Nanobody against archaeal prefoldin alpha: what each change does at the interface

The residue to watch on this target is a glutamate, a negative charge sitting on a helix among mostly nonpolar neighbours. Any binder landing here has to answer that charge and cover the greasy surface around it. The target is prefoldin subunit alpha from Methanosarcinaceae, part of a chaperone that holds unfolded proteins. Nothing here comes from the bench: the structures are computed models, and every outcome is a call made from those predictions.

Target, prefoldin subunit alpha: MAEVSEEIRNLAARHQEFQRQAEALRQEMSMVQASIASCDQAIATINELKAASEAGRAAETMVPVGFGSYVYAEVKNPDKVVVNLGAGFSAEETAEAAVETLNRRKEQLTKILEQMNASLTKIAQGMQALETEAAKIQPGQA
Starting nanobody: DVQLQESGGGLVQAGGSLRLSCAASGSISDLDIVGWWRQAPGKEREFVARIILPEYIRLADSVKGRFTISIDSAENTLALQMNRLKPEDTAVYYCFAFQGEFYWGQGTQVTVSS

Co-folded model of the target and the binder:
């Protein structure tokens, strides 16, 4: 009786750990998805400003000045983009190089998201295995 | 398989600073994501800060401007610099990493007294 109760507590603790891992993983997945969307937005903005400049139109944007207020500004050189390269470094790149860098980052994030989905599946399988093992000890317990 | 070890927790007065460190069994630069979560007494574990390697940093709104997350490549550690600490920052702080799976440290206690 005491050995069975301890075994059930051990299974429950392992199951709870899987639940915590799944919750954290889902929250991180949401943040990775937001990062992918941010990459897409940056790429779209760079391409739009470059296309406007090449067509002879003003490459305009709004620049925040604080307290939810903005000024309109014309981007003088939309072919100069400062891109975060990692490890605390940023570099000035052409618009084409910046888009390529952002696309590579989006590919990295997409692969991480795929791995996170696979990890979530493994956690679900692990939880199911623990539930099956617990049922062998206490049949009919849900 | 990645093993994580936190250090640097302790008791500090409100307004003070602490620096947390997290050592990893393998190279931190080989991981996809590293960061910090915390759990206050009676609350659910909450996100604090993360780096998507090599350097995409995100902090929780509640700690922006006060906390800094960084990697020390020479020491192979993840750090969390916590400034202007408040009593509501009192929690167990967990280092985490993702590389195909999530990995968690055991946690280090941070207590901020009034």
């Amino acid at each position: 009786m005491a050995e069975v109760s301890e075994e059930i507590r051990n299974l429950a603790a392992r199951h709870q750990e899987f639940q915590r891992q799944a919750e954290a993983l889902r929250q991180e997945m949401s943040m990775v998805q937001a990062s992918i969307a941010s990459c897409d937005q940056a790429i779209a903005t760079i391409n739009e400003l470059k296309a406007a400049s090449e067509a002879g139109r003003a490459a305009e944007t709004m620049v925040p000045v604080g307290f939810g207020s903005y000024v309109y500004a014309e981007v003088k050189n939309p072919d100069k983009v400062v891109v975060n390269l990692g490890a605390g470094f940023s570099a000035e790149e052409t618009a084409e190089a910046a888009v390529e860098t952002l696309n590579r980052r989006k590919e990295q994030l997409t692969k991480i998201l795929e791995q996170m989905n696979a990890s979530l599946t493994k956690i679900a399988q692990g939880m199911q295995a623990l539930e099956t093992e617990a049922a062998k000890i206490q049949p009919g317990q849900a | 398989d990645v093993q994580l070890q936190e250090s640097g927790g302790g008791l500090v007065q409100a307004g003070g600073s602490l620096r947390l460190s997290c050592a990893a069994s393998g190279s931190i630069s080989d991981l996809d994501i590293v960061g910090w979560w915390r759990q206050a007494p009676g609350k659910e574990r909450e996100f604090v800060a993360r780096i998507i390697l090599p350097e995409y940093i995100r902090l929780a709104d509640s700690v922006k401007g006060r906390f800094t997350i960084s990697i020390d490549s020479a020491e192979n550690t993840l750090a969390l610099q916590m400034n202007r600490l408040k009593p509501e920052d009192t929690a167990v702080y967990y280092c985490f990493a993702f590389q195909g799976e999530f990995y968690w440290g055991q946690g280090t206690q941070v207590t901020v007294s009034s």

Numbering simply counts along each chain, so it won't match the usual antibody schemes. The glutamate is the target's E28. In the starting model, the binder's R50 (CDR2) forms a salt bridge with it, while F96 and F102 (CDR3) pack against it. F98 (CDR3) covers the target's L25, I112, Q115 and M116, and I52 (CDR2) rests on L109. At the edge, E55 (CDR2) reaches G86 and A87. Each round below makes its change in the best design so far, which I'll call the baseline.

Round 1. Introduced into the baseline, D32I produces a predicted loss in binding to the target. D32 is in CDR1 and packs on the target's I112. The model doesn't settle on a placement for the isoleucine variant, so its new contacts can't be read. Isoleucine against isoleucine sounds compatible, so the known contact doesn't explain the drop; perhaps the aspartate's polarity matters in some way it doesn't show. D32 stays.

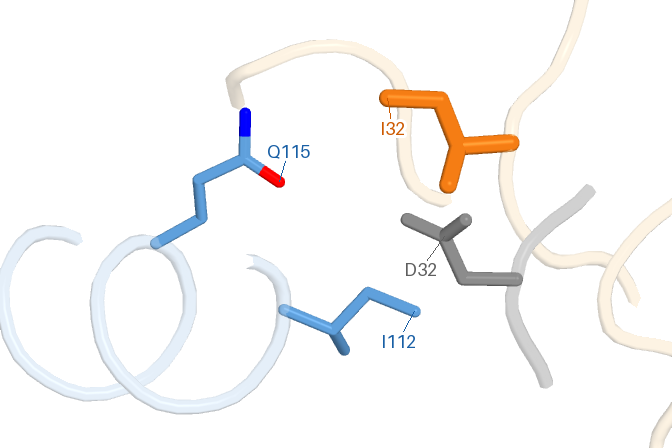
Close-up of D32I, with the old side chain in gray, the new one in orange, and the target's I112 and Q115 in blue. Each close-up shows one of several predicted models, with close polar atoms joined by dashes; the text goes by what most predictions agree on, which may be fewer bonds.

Round 2. For the I52Y variant, the predicted binding affinity declines. I52 sits in CDR2 and packs on the target's L109. With tyrosine there, the modelled interface is too uncertain to give dependable contacts. Tyrosine is much bulkier than isoleucine and adds a polar hydroxyl, so it may simply be too large for this spot. The baseline keeps I52.

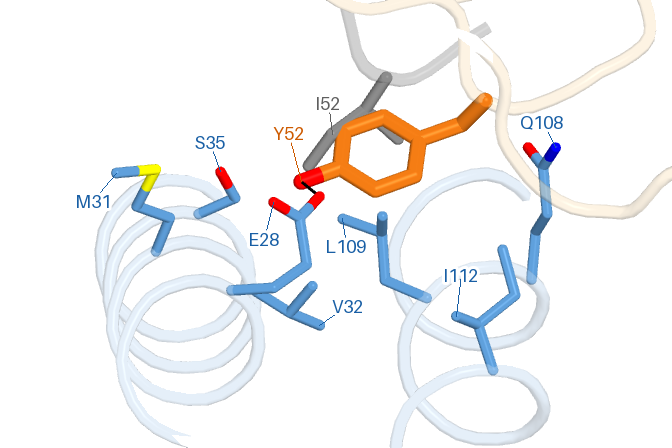
Close-up of I52Y, with the target's M31, Q108, L109 and I112 among the residues drawn.

Round 3. D32G: a much worse binder, by prediction. This is the CDR1 position beside the target's I112 again, now with no side chain at all. The packing on I112 has nothing left to make it, and the model offers no trustworthy replacement. Losing both the side chain and its charge probably hurts, though the contacts can't say which matters more. The baseline is unchanged.

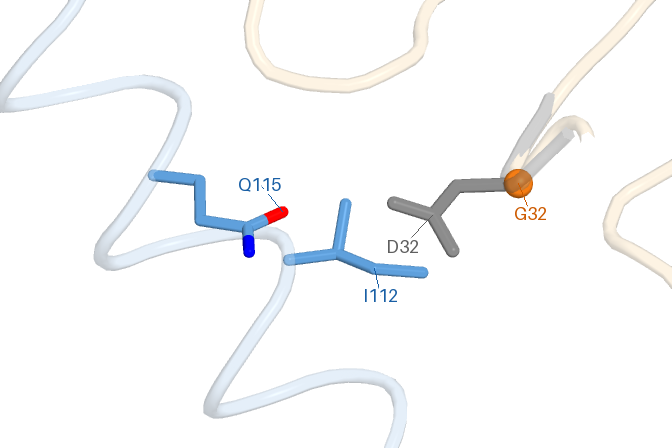
Close-up of D32G, laid onto the earlier design's pose, with the target's I112 and Q115.

Round 4. The effect of D32L on binding is strongly detrimental in the prediction. Leucine is nonpolar and could in principle cover the target's I112, yet again no reliable arrangement emerges. Isoleucine, glycine and leucine differ in size but all remove the aspartate's charge, which hints that the charge is worth keeping. The visible contacts don't show why. D32 remains in the baseline.

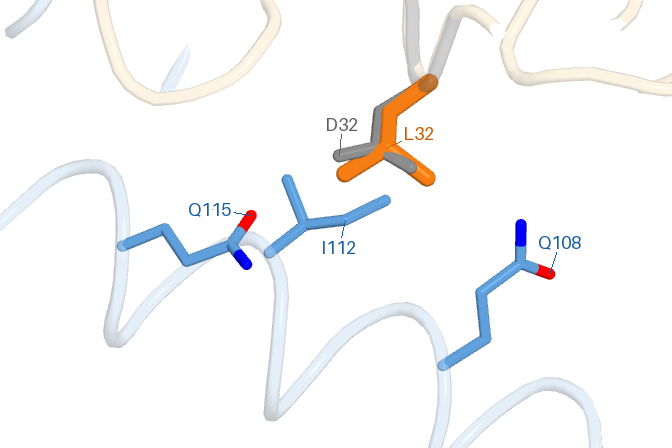
Close-up of D32L, laid onto the earlier design's pose, with the target's Q108, I112 and Q115.

Round 5. Under E101R, predicted affinity for the target goes down. E101 is in CDR3, where it makes only light contact with the target's S119 and K122. The arginine's own contacts can't be read with any confidence. The likely problem is charge: a negative side chain near the positive K122 becomes a positive one. E101 is kept.

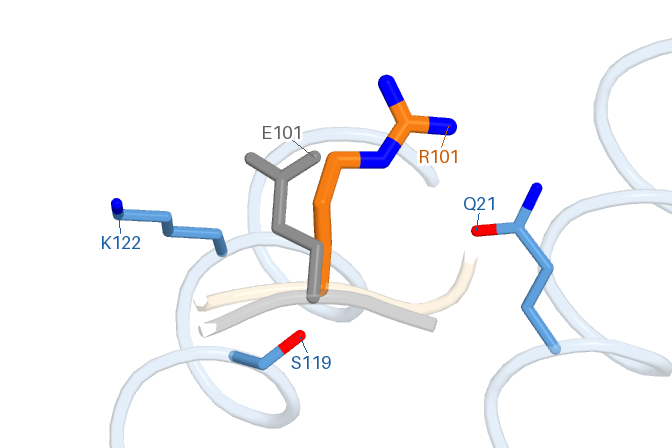
Close-up of E101R, with the target's Q21, S119 and K122.

Round 6. What G100V does, basically, is leave predicted binding as it was. G100 is a CDR3 residue that grazes the target's Q115 and S119, and valine grazes the same two. The added side chain is small and apparently finds room without earning anything new. With no advantage to bank, the baseline keeps G100.

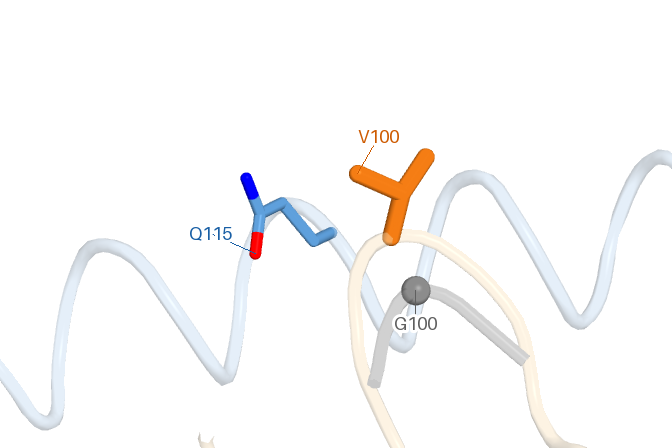
Close-up of G100V, with the target's Q115.

Round 7. Introduced into the baseline, E55T produces a predicted loss in binding to the target. In CDR2, E55 packs on the target's G86 and A87, and its side chain hydrogen-bonds to the backbone of A87. For threonine, the model gives no contacts worth trusting. Threonine is shorter and uncharged, so it probably has less to offer at this edge. E55 stays for now.

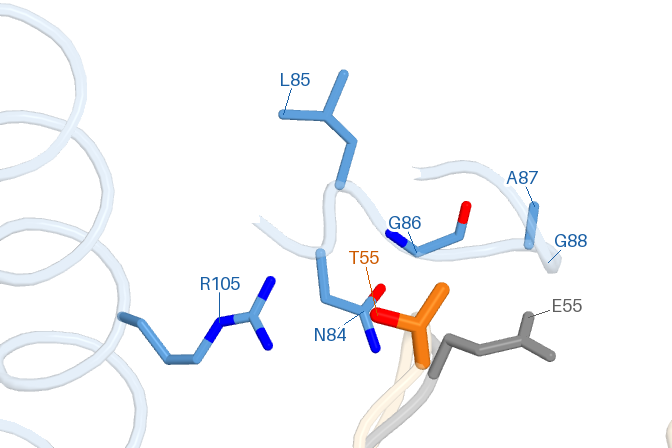
Close-up of E55T, laid onto the earlier design's pose, with the target's G86, A87 and R105 among the residues drawn.

Round 8. For the variant carrying G100P and F102Y together, the predicted binding affinity declines sharply. Both positions are in CDR3: G100 brushes Q115 and S119, while F102 packs on the target's A24, L25 and E28. Neither new residue has a dependable placement. Proline's rigid ring and tyrosine's added hydroxyl are both plausible culprits, but the pair was made together, so the blame can't be divided. Neither is carried forward.

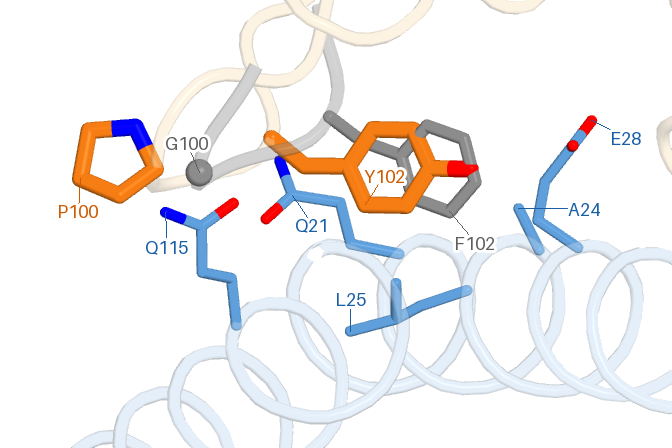
Close-up of G100P and F102Y, with the target's Q21, A24, L25, E28 and Q115.

Round 9. P54A: a better binder, by prediction. P54 is in CDR2 and only skims the target's L85 and Q108; the alanine makes no steady contact of its own. The changes show up next door. L53 now packs on Q108 and I112, and Y56 hydrogen-bonds to R105, while F47 loses M31 and E55 loses A87. Alanine is less rigid than proline, which may let the loop settle differently. P54A joins the baseline.

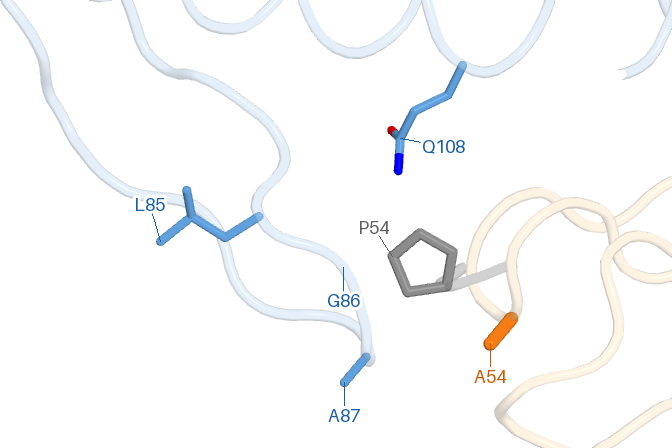
Close-up of P54A, with the target's L85, G86, A87 and Q108.

Round 10. The effect of E55W and R58S, made together, is favorable in the prediction. In the current baseline, E55 forms a salt bridge with the target's R105, and R58, also in CDR2, packs on M31. W55 gives up that salt bridge and packs on N84 and R105 instead, while S58 still touches M31. Nearby, Y56 trades its hydrogen bond to R105 for packing on S35. The broad nonpolar surface of tryptophan may compensate for the lost charge pair, but nothing separates the two changes. Both enter the baseline.

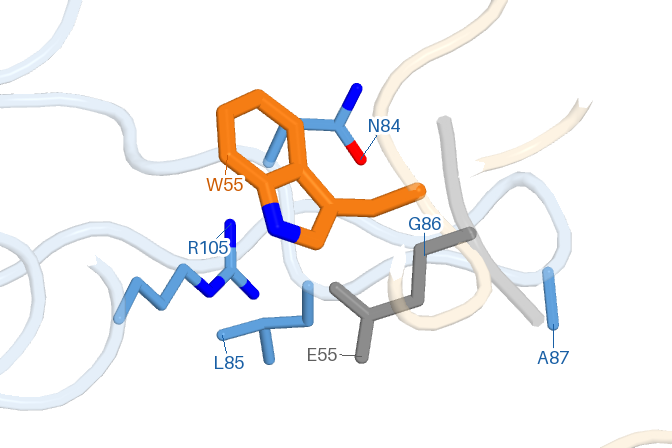
Close-up of E55W, with the target's N84, L85, G86, A87 and R105.

Round 11. Under L53Y, predicted affinity for the target goes down a long way. L53 is the CDR2 leucine that packs on the target's Q108, L109 and I112. Tyrosine leaves the model without a convincing interface. It is larger and more polar than leucine, so it probably suits this largely nonpolar patch less well. L53 stays.

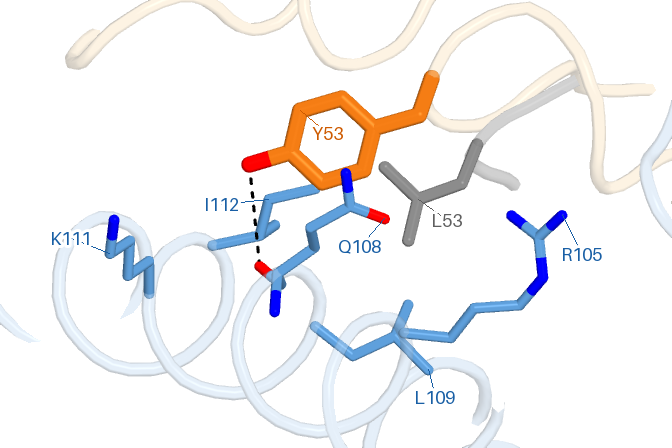
Close-up of L53Y, with the target's R105, Q108, L109, K111 and I112.

Round 12. What A54G does, basically, is leave predicted binding as it was. In the baseline, A54 in CDR2 shares a backbone-to-backbone hydrogen bond with the target's A87, and G54 keeps it. Since that bond doesn't involve the side chain, trimming off a methyl group plausibly costs little. A54 remains in the baseline.

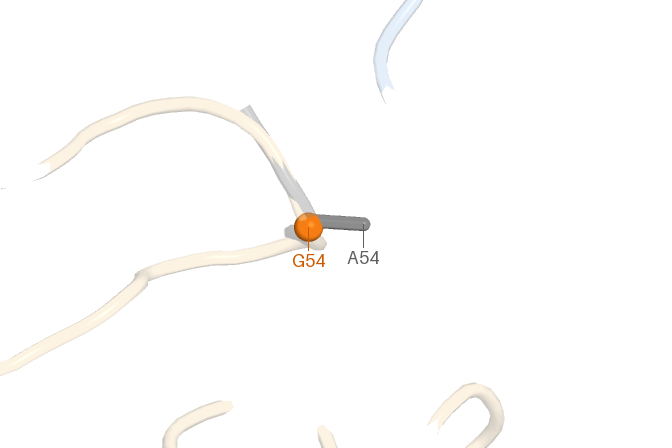
Close-up of A54G, where no target residue is close enough to be drawn.

Round 13. Introduced into the baseline, W55L produces no net change in predicted binding to the target. W55 packs on the target's N84 and R105; leucine packs on both and adds G86, while neighbouring Y56 lets go of S35. The position seems to accept a sizeable nonpolar side chain without needing an aromatic ring. W55 is retained.

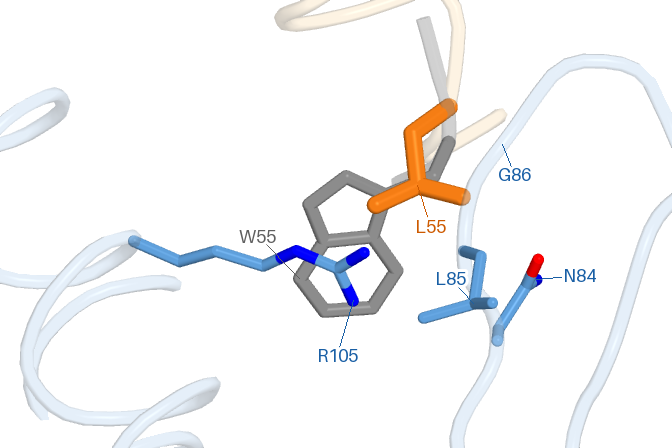
Close-up of W55L, with the target's N84, L85, G86 and R105.

Round 14. For the F102L variant, the predicted binding affinity improves. F102 in CDR3 packs on the target's A24, L25 and E28. Leucine keeps A24 and L25 but drops E28, and W55 picks up packing on G86. A smaller, purely nonpolar side chain may suit the alanine and leucine better, with little lost by leaving the charged E28. F102L goes into the baseline.

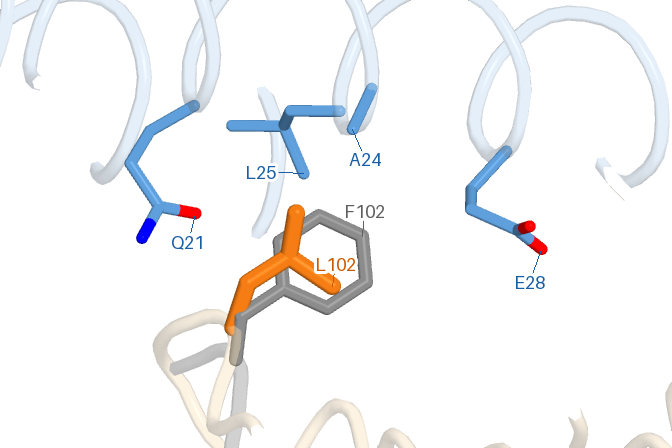
Close-up of F102L, with the target's Q21, A24, L25 and E28.

Round 15. F98D: a much worse binder, by prediction. F98 is the CDR3 aromatic that covers the target's L25, I112, Q115 and M116. Aspartate holds on to only M116 and brings a negative charge close to the negative E28. G100 gains a hydrogen bond from its backbone to S119, but that doesn't make up for it. Swapping a greasy ring for a like charge is the probable cause. F98 stays.

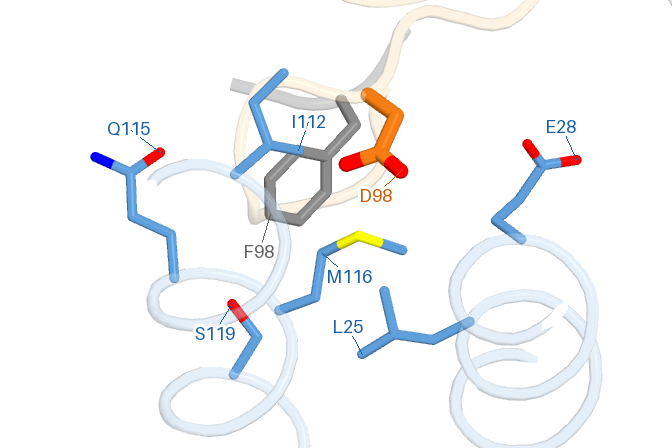
Close-up of F98D, with the target's L25, E28, I112, Q115, M116 and S119.

Round 16. The effect of L102P on binding is detrimental in the prediction. The baseline's L102 packs on the target's A24 and L25. With proline, the modelled binder sits differently, and P102 touches A134 instead. Proline is rigid and may not let CDR3 keep its earlier shape. L102 is kept.

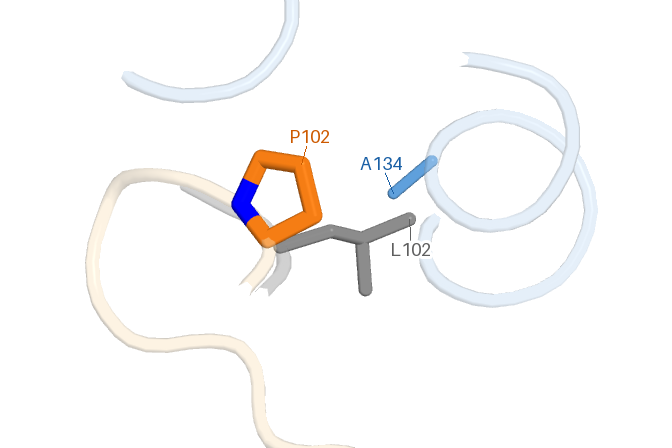
Close-up of L102P, with the old binder laid onto the new pose and the target's A134.

Round 17. Under I33R, predicted affinity for the target drops heavily. I33 is in CDR1 and lightly touches the target's E28, V32, I112 and M116. The model can't place the arginine reliably. E28 could in principle attract it, but a long charged side chain is probably a poor fit among the three nonpolar neighbours. I33 stays.

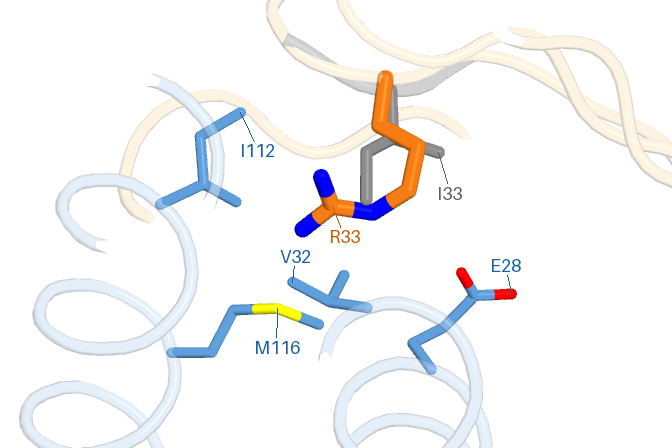
Close-up of I33R, with the target's E28, V32, I112 and M116.

The overall best is therefore the starting nanobody plus P54A, E55W, R58S and F102L, and it is predicted to bind far better than the start.

Final design: DVQLQESGGGLVQAGGSLRLSCAASGSISDLDIVGWWRQAPGKEREFVARIILAWYISLADSVKGRFTISIDSAENTLALQMNRLKPEDTAVYYCFAFQGELYWGQGTQVTVSS

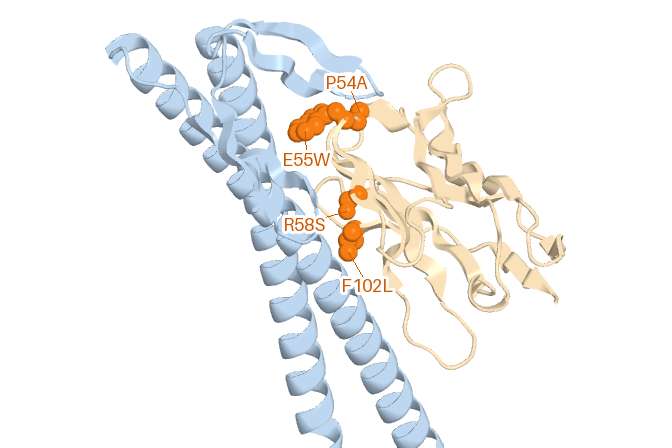
The whole final complex, with the target in pale blue, the binder in pale orange, and the side chains that differ from the start as orange spheres.

So what does this target want from a binder? The predictions favor a nonpolar core with a few well-placed charges. F98 covers L25, I112, Q115 and M116, and an acid there fares very badly. L53 covers Q108, L109 and I112, and leucine is favored over tyrosine. I52 also looks better left as isoleucine than enlarged to tyrosine. At 102, leucine against A24 and L25 is favored over phenylalanine and proline; tyrosine was only tried alongside G100P, so its own effect is unknown.

For charge, the final model pairs R50 with E28 and E101 with K122. R50 was never varied, but reversing the charge at 101 is disfavored. Keep D32 as well, since all three nonpolar replacements lose ground for reasons the contacts don't reveal, and avoid arginine at 33.

At the edge, position 55 favors a large nonpolar side chain near G86 and R105. Tryptophan and leucine come out level, threonine did poorly in an earlier background, and tryptophan's gain arrived together with R58S. Position 54 favors alanine over proline, with glycine just as good. Position 100 tolerates valine, while proline there remains a doubtful choice because it was only tested in a pair.